Designing a minibinder against dephospho-CoA kinase

The target is dephospho-CoA kinase from an unclassified Candidatus Omnitrophota bacterium, possibly one domain of it: MLSVGITGSFGTGKTAVAKLLARQGAKVLDADEIAHRLIAPRGTCYPTIVRQFGKGILTRGCIDRRKLARIVFADPRKLKQLEKIIHPAVGREVRAKLKGFAKNKRNRIVAVEVPLLFESGLNRLVDQVIVVKSSREVQWKRLTARSNMPKEEIAKRIQSQMPLQEKIKRADFVVDNSGDLNNTQKQVREIWDQLIKKYV

The starting binder has three helices and 82 residues: DEEEEEEEFEKSLEAIRKMIHDLFEFMVKNDDDPDKGDKAKKMFEKVLKRLFDLLDEAEKKGNEKIADEVESVMWFFPLLFD

At the site, binder helix 1 lies against the target's Arg66, Arg70, Phe73 and Pro76. Helix 2 meets the target's Arg136, Trp140 and Arg157, while helix 3 reaches its Phe10, His36, Glu83 and Leu116. All structures and binding effects here come from computer prediction, not experiment. Mutations always refer to the binder, and each candidate is built on and compared with the running best, initially the starting design.

What does Glu64→Leu + Glu71→Pro do?

Prediction: It ranks far lower and has no reliable bound pose. Glu64 had no steady contact, but Glu71 formed a salt bridge with the target's Lys167. Proline removes that charge and may distort helix 3.

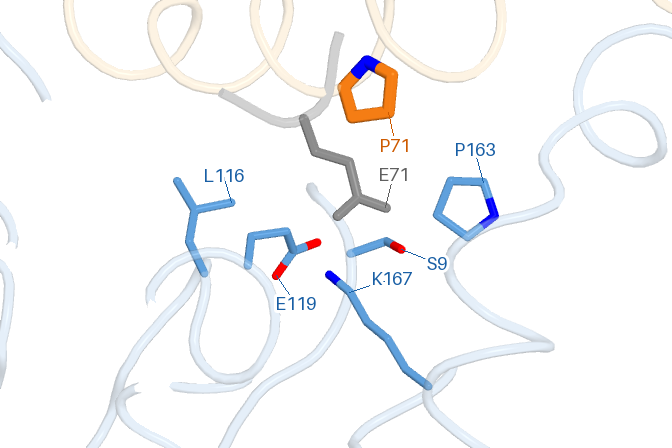
Glu71→Pro near the target's Glu119 and Lys167, with the old side chain gray, the new one orange and target residues blue. Dashes in these pictures mark polar contacts in a single prediction; a bond that most other predictions lack is treated as absent in the text.

How does Arg17→Gln + Glu45→Thr + Lys49→Arg + Leu79→Asn fare?

Prediction: It underperforms badly in silico, leaving its placement uncertain. Leu79 packed against the target's Asp32, Ala35 and His36. Polar asparagine may fill that space poorly, though any of the mutations could contribute.

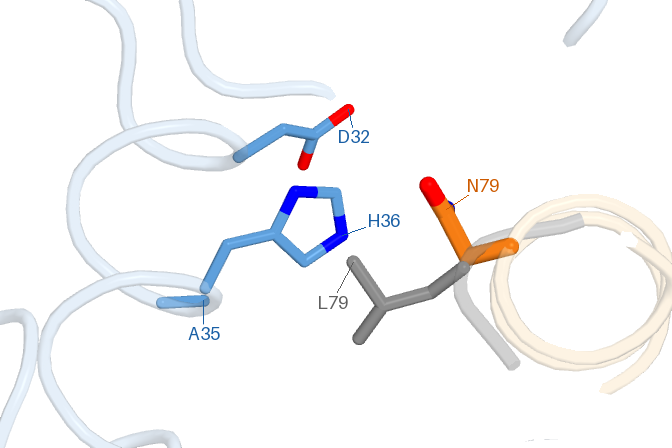
Leu79→Asn with the target's Asp32, Ala35 and His36.

What follows from Lys49→Gly + Glu71→Lys + Trp75→Met + Leu80→Glu?

Prediction: The set is computed to be highly unfavorable, with no dependable pose. It removes Trp75's ring from the target's His87, Pro115 and Leu116, reverses the charge facing its Lys167, and puts an acid where Leu80 met its Ala69 and Phe73. These effects cannot be separated.

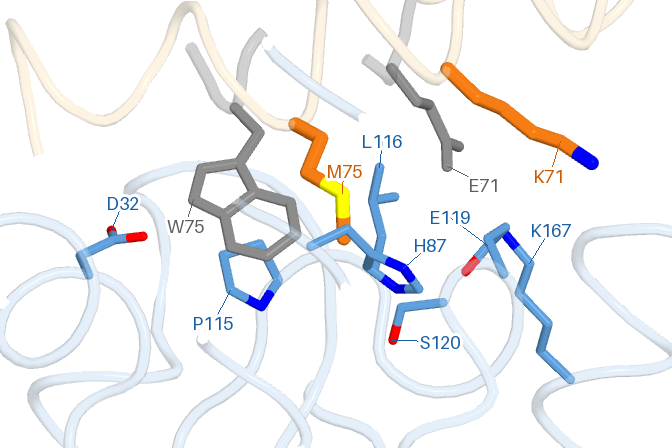
Trp75→Met and Glu71→Lys with the target's His87, Pro115, Leu116 and Lys167.

Where does Lys49→Leu + Asp68→Glu rank?

Prediction: It ranks higher and becomes the running best. Lys49 touched the target's Trp140 but sat near its like-charged Arg157. Leucine keeps the tryptophan contact and plausibly relieves the repulsion. Neither residue at binder position 68 makes a steady contact.

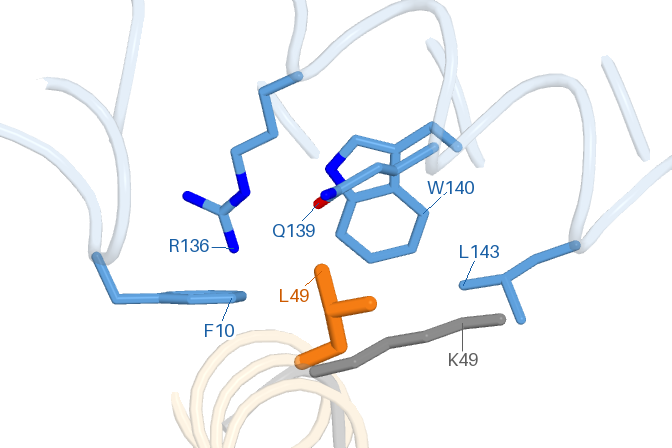
Lys49→Leu near the target's Trp140 and Leu143, with the old binder overlaid on the new pose.

What about Lys42→Arg + Lys46→Asp + Phe52→Met + Leu79→Trp?

Prediction: These mutations are predicted to strengthen binding and are carried forward. Trp79 keeps leucine's contacts, reaches the target's Ile39 and adds hydrogen bonds, including to its Asp32 backbone and His36. Position 52 trades the target's Arg136 for its Gln139 and Leu143. Arg42 and Asp46 make little or no contact, so fuller packing at 79 and 52 is the likelier cause.

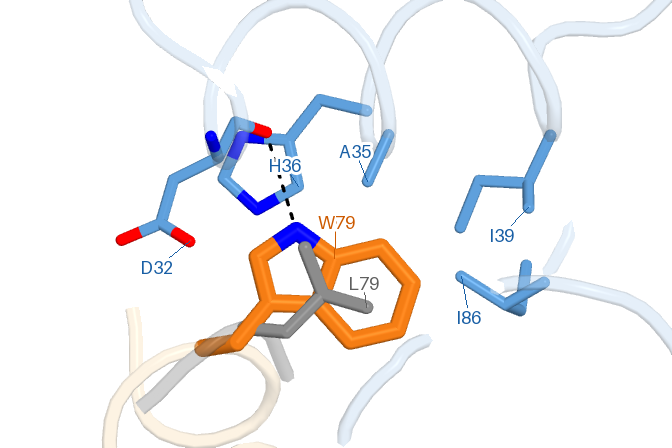
Leu79→Trp with the target's Asp32, Ala35, His36 and Ile39.

How does Glu25→Lys + Glu71→Tyr compare?

Prediction: It ranks about level and is not kept. Position 25 loses its salt bridge to the target's Arg70. Tyr71 replaces an acid near the target's Glu119 with a hydrogen bond to it, and packs against its Leu116. Gain and loss may cancel.

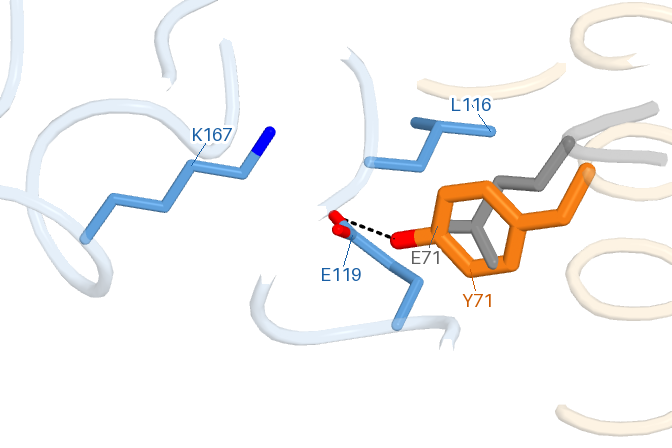
Glu71→Tyr with the target's Leu116, Glu119 and Lys167.

What does Val28→Pro + Glu45→Asp do?

Prediction: The pair is computed to be neutral, so the running best stands. Both positions only graze the target here. A new salt bridge from binder Asp31 to the target's Arg66 brings no net gain.

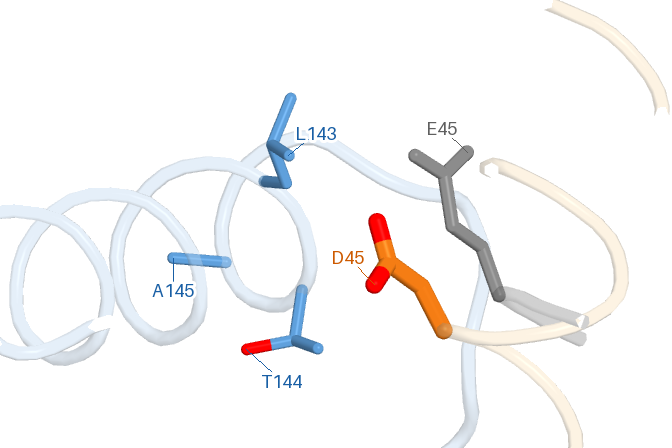
Glu45→Asp near the target's Leu143 and Thr144.

What comes of Asp53→Glu + Trp75→Tyr + Phe76→Tyr + Asp82→Asn?

Prediction: The ranking hardly moves, and the set is dropped. Both tyrosines preserve much of the aromatic packing, with Tyr75 hydrogen bonding to the target's Asp32 and Tyr76 to its His87. Glu53 touches the target's Arg157 without the former salt bridge, while Asn82 keeps a backbone hydrogen bond to its Arg65.

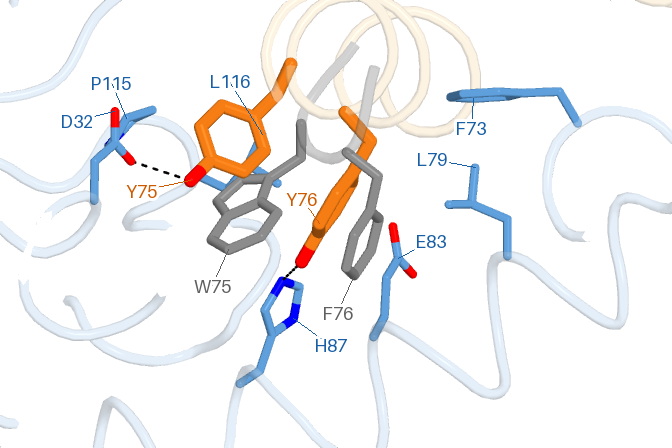
Phe76→Tyr and Trp75→Tyr with the target's Asp32, Phe73, His87 and Leu116.

How does Arg17→Tyr + Glu25→Ser fare?

Prediction: It outperforms the running best in silico and replaces it. Arg17 touched only the target's Pro76, whereas tyrosine also covers its Phe73 and Leu79, a nonpolar patch suited to a ring. Ser25 gives up the salt bridge but still touches the target's Arg70, as binder His21 now does. The broader packing probably outweighs the lost charge pair.

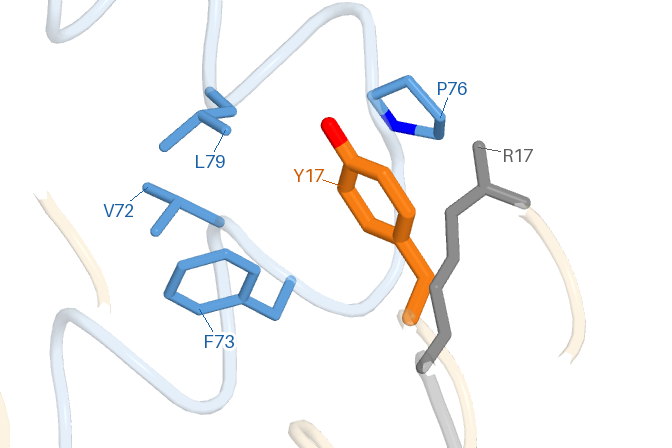
Arg17→Tyr with the target's Phe73, Pro76 and Leu79.

Where does Asp53→Gln + Phe76→Arg rank?

Prediction: It roughly ties and is set aside. Gln53 loses the salt bridge to the target's Arg157. Arg76 gains one with the target's Glu83 and still lies against its Leu79 and Leu82, perhaps an even trade.

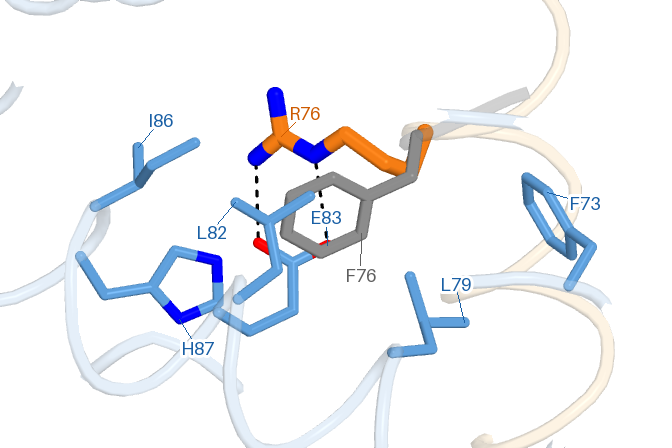
Phe76→Arg with the target's Leu79, Leu82 and Glu83.

What about Asp22→Asn + Pro78→Ser?

Prediction: The pair is computed to be favorable and is kept. Local contacts do not explain why: position 22 stays off the interface, and serine touches the target's Phe10 as proline did. Removing proline may relax helix 3. Elsewhere, binder Glu59 gains a salt bridge to the target's Arg136.

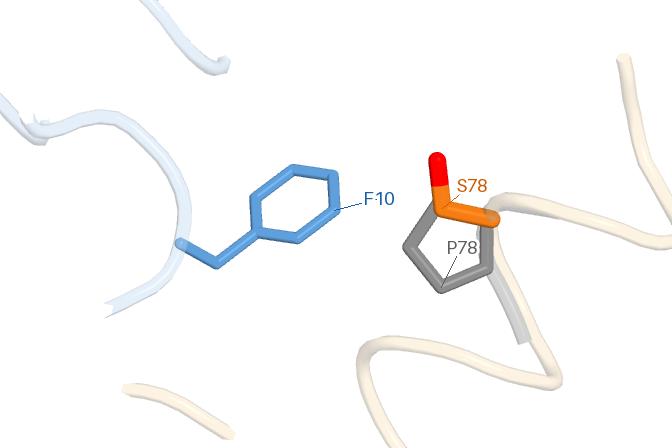
Pro78→Ser with the target's Phe10.

What does Leu48→Ile + Glu68→Gln do?

Prediction: It performs about equally in silico and is not adopted. Ile48 keeps the target's Phe10 but loses its Leu143, and Gln68 touches its Glu119 as glutamate did.

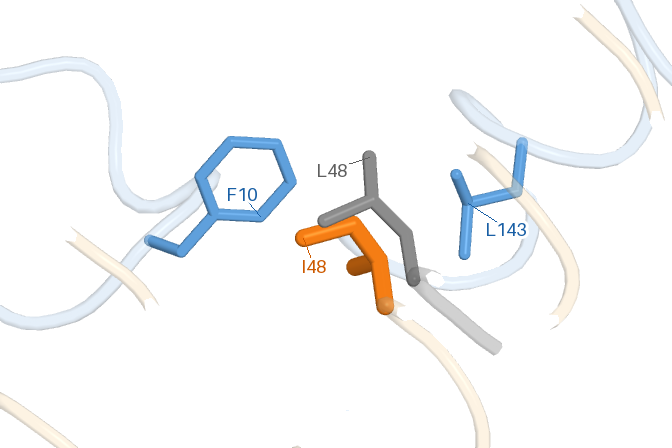
Leu48→Ile with the target's Phe10 and Leu143.

What follows from Leu80→Asp + Asp82→Tyr?

Prediction: This is predicted to weaken binding greatly. Asp80 forms a salt bridge with the target's Arg65 but loses leucine's contact with its Ala69, and Tyr82 finds no steady partner. Binder Phe24 also leaves the target's Phe73. A charge at 80 may disrupt this nonpolar cluster.

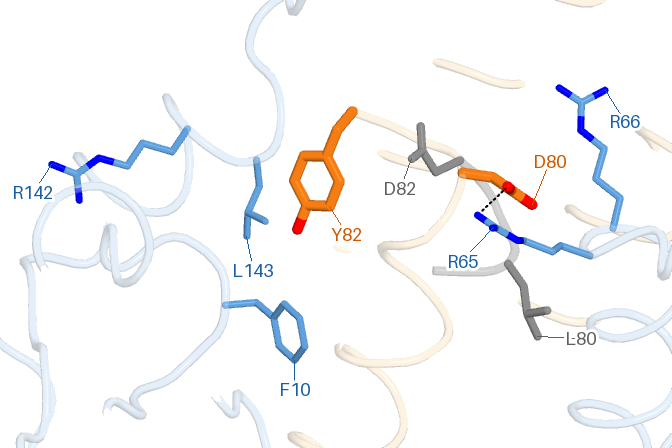
Leu80→Asp and Asp82→Tyr near the target's Arg65 and Arg66, with the old binder overlaid on the new pose.

How does Tyr17→Trp + Phe24→Leu compare?

Prediction: It ranks much lower. Trp17 keeps tyrosine's partners and adds the target's Asp75, but Leu24 loses the target's Arg66 and Phe73. The missing ring at 24 is the likelier cause, although bulky tryptophan may also shift helix 1.

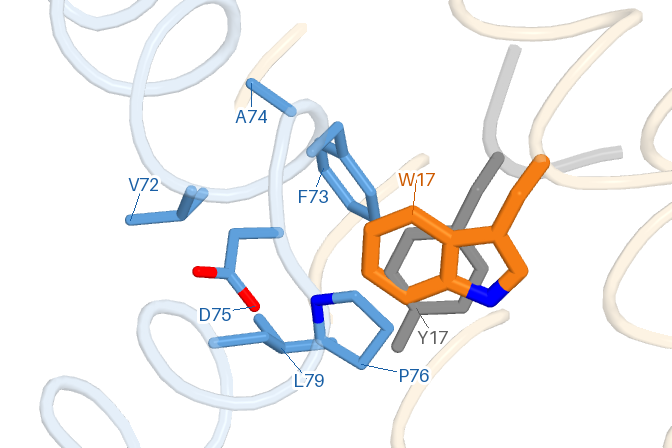
Tyr17→Trp with the target's Phe73, Asp75, Pro76 and Leu79.

What comes of Glu45→Asp + Phe77→Val?

Prediction: The ranking is essentially unchanged, and the running best stays. Asp45 remains peripheral, while Val77 packs against the target's Phe73, which Phe77 only brushed. Little seems to depend on either original side chain.

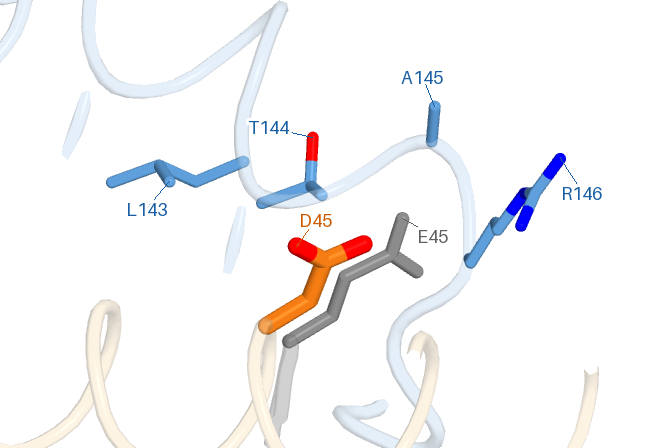
Glu45→Asp near the target's Leu143 and Arg146.

How does Phe24→Glu + Leu80→Met fare?

Prediction: It underperforms in silico. Met80 spreads onto the target's Leu68, Val72 and Phe73. Glu24 forms a salt bridge with the target's Arg70 but abandons its Arg66, Ala69 and Phe73, again suggesting that the ring matters.

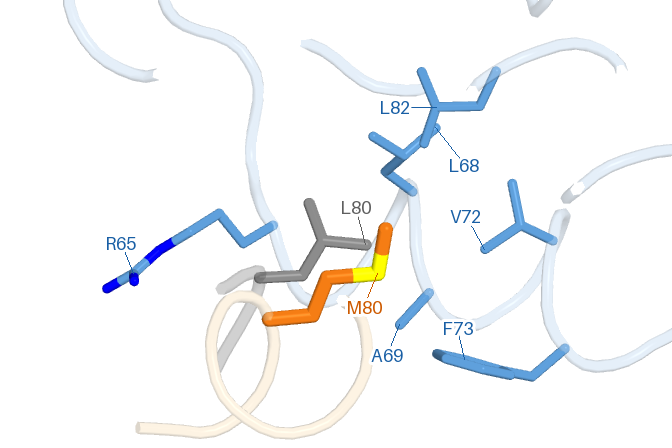
Leu80→Met with the target's Arg65, Leu68, Ala69, Val72 and Phe73.

Where does Asp56→Glu + Val73→Gln rank?

Prediction: It ranks lower. Glu56 keeps the salt bridge to the target's Arg136, and Gln73, like valine, only skims the target's Phe73 and Leu79. These contacts leave the drop unexplained, though binder Tyr17 and His21 lose some packing.

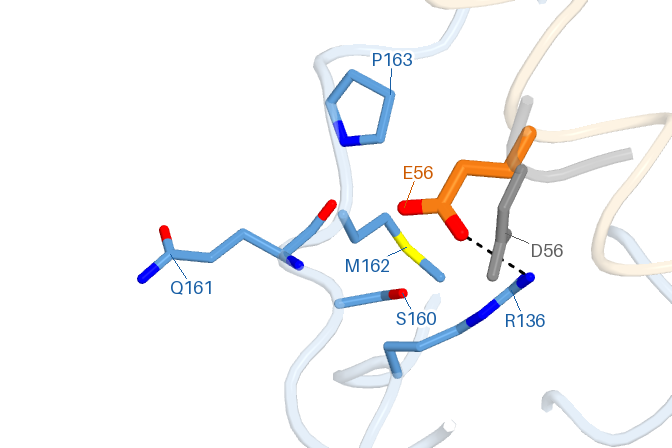
Asp56→Glu with the target's Arg136 and Pro163.

The overall best ranks far higher than the start and has a confidently predicted interface. It carries Arg17→Tyr + Asp22→Asn + Glu25→Ser + Lys42→Arg + Lys46→Asp + Lys49→Leu + Phe52→Met + Asp68→Glu + Pro78→Ser + Leu79→Trp.

Its sequence is: DEEEEEEEFEKSLEAIYKMIHNLFSFMVKNDDDPDKGDKAKRMFEDVLLRLMDLLDEAEKKGNEKIAEEVESVMWFFSWLFD

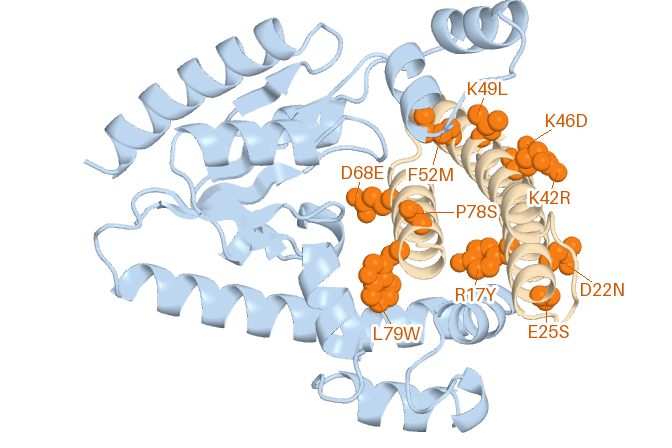
The whole final complex, with the target pale blue, the binder pale orange and side chains that differ from the start as orange spheres.

What does this target want from a binder? Since mutations always came in groups, preferences at single positions are inferences. On helix 1, the predictions favor Tyr17 and Phe24, aromatic rings flanking the target's Phe73. On helix 2, they favor nonpolar Leu49 and Met52 against the target's Trp140, with Asp56 and Glu59 pairing with its Arg136. On helix 3, they favor a ring at 75 against the target's Pro115 and Leu116, Ser78 beside its Phe10, Trp79 against its His36 and Ile39, and nonpolar Leu80 against its Ala69. Binder positions 45, 53, 68 and 76 appear tolerant.

The predictions argue against removing the ring at 24, placing an acid at 80, shrinking 79 to a polar residue, or putting proline at 71. They also disfavor a positive charge at 49, near the target's Arg157, and trading broad nonpolar packing for a salt bridge.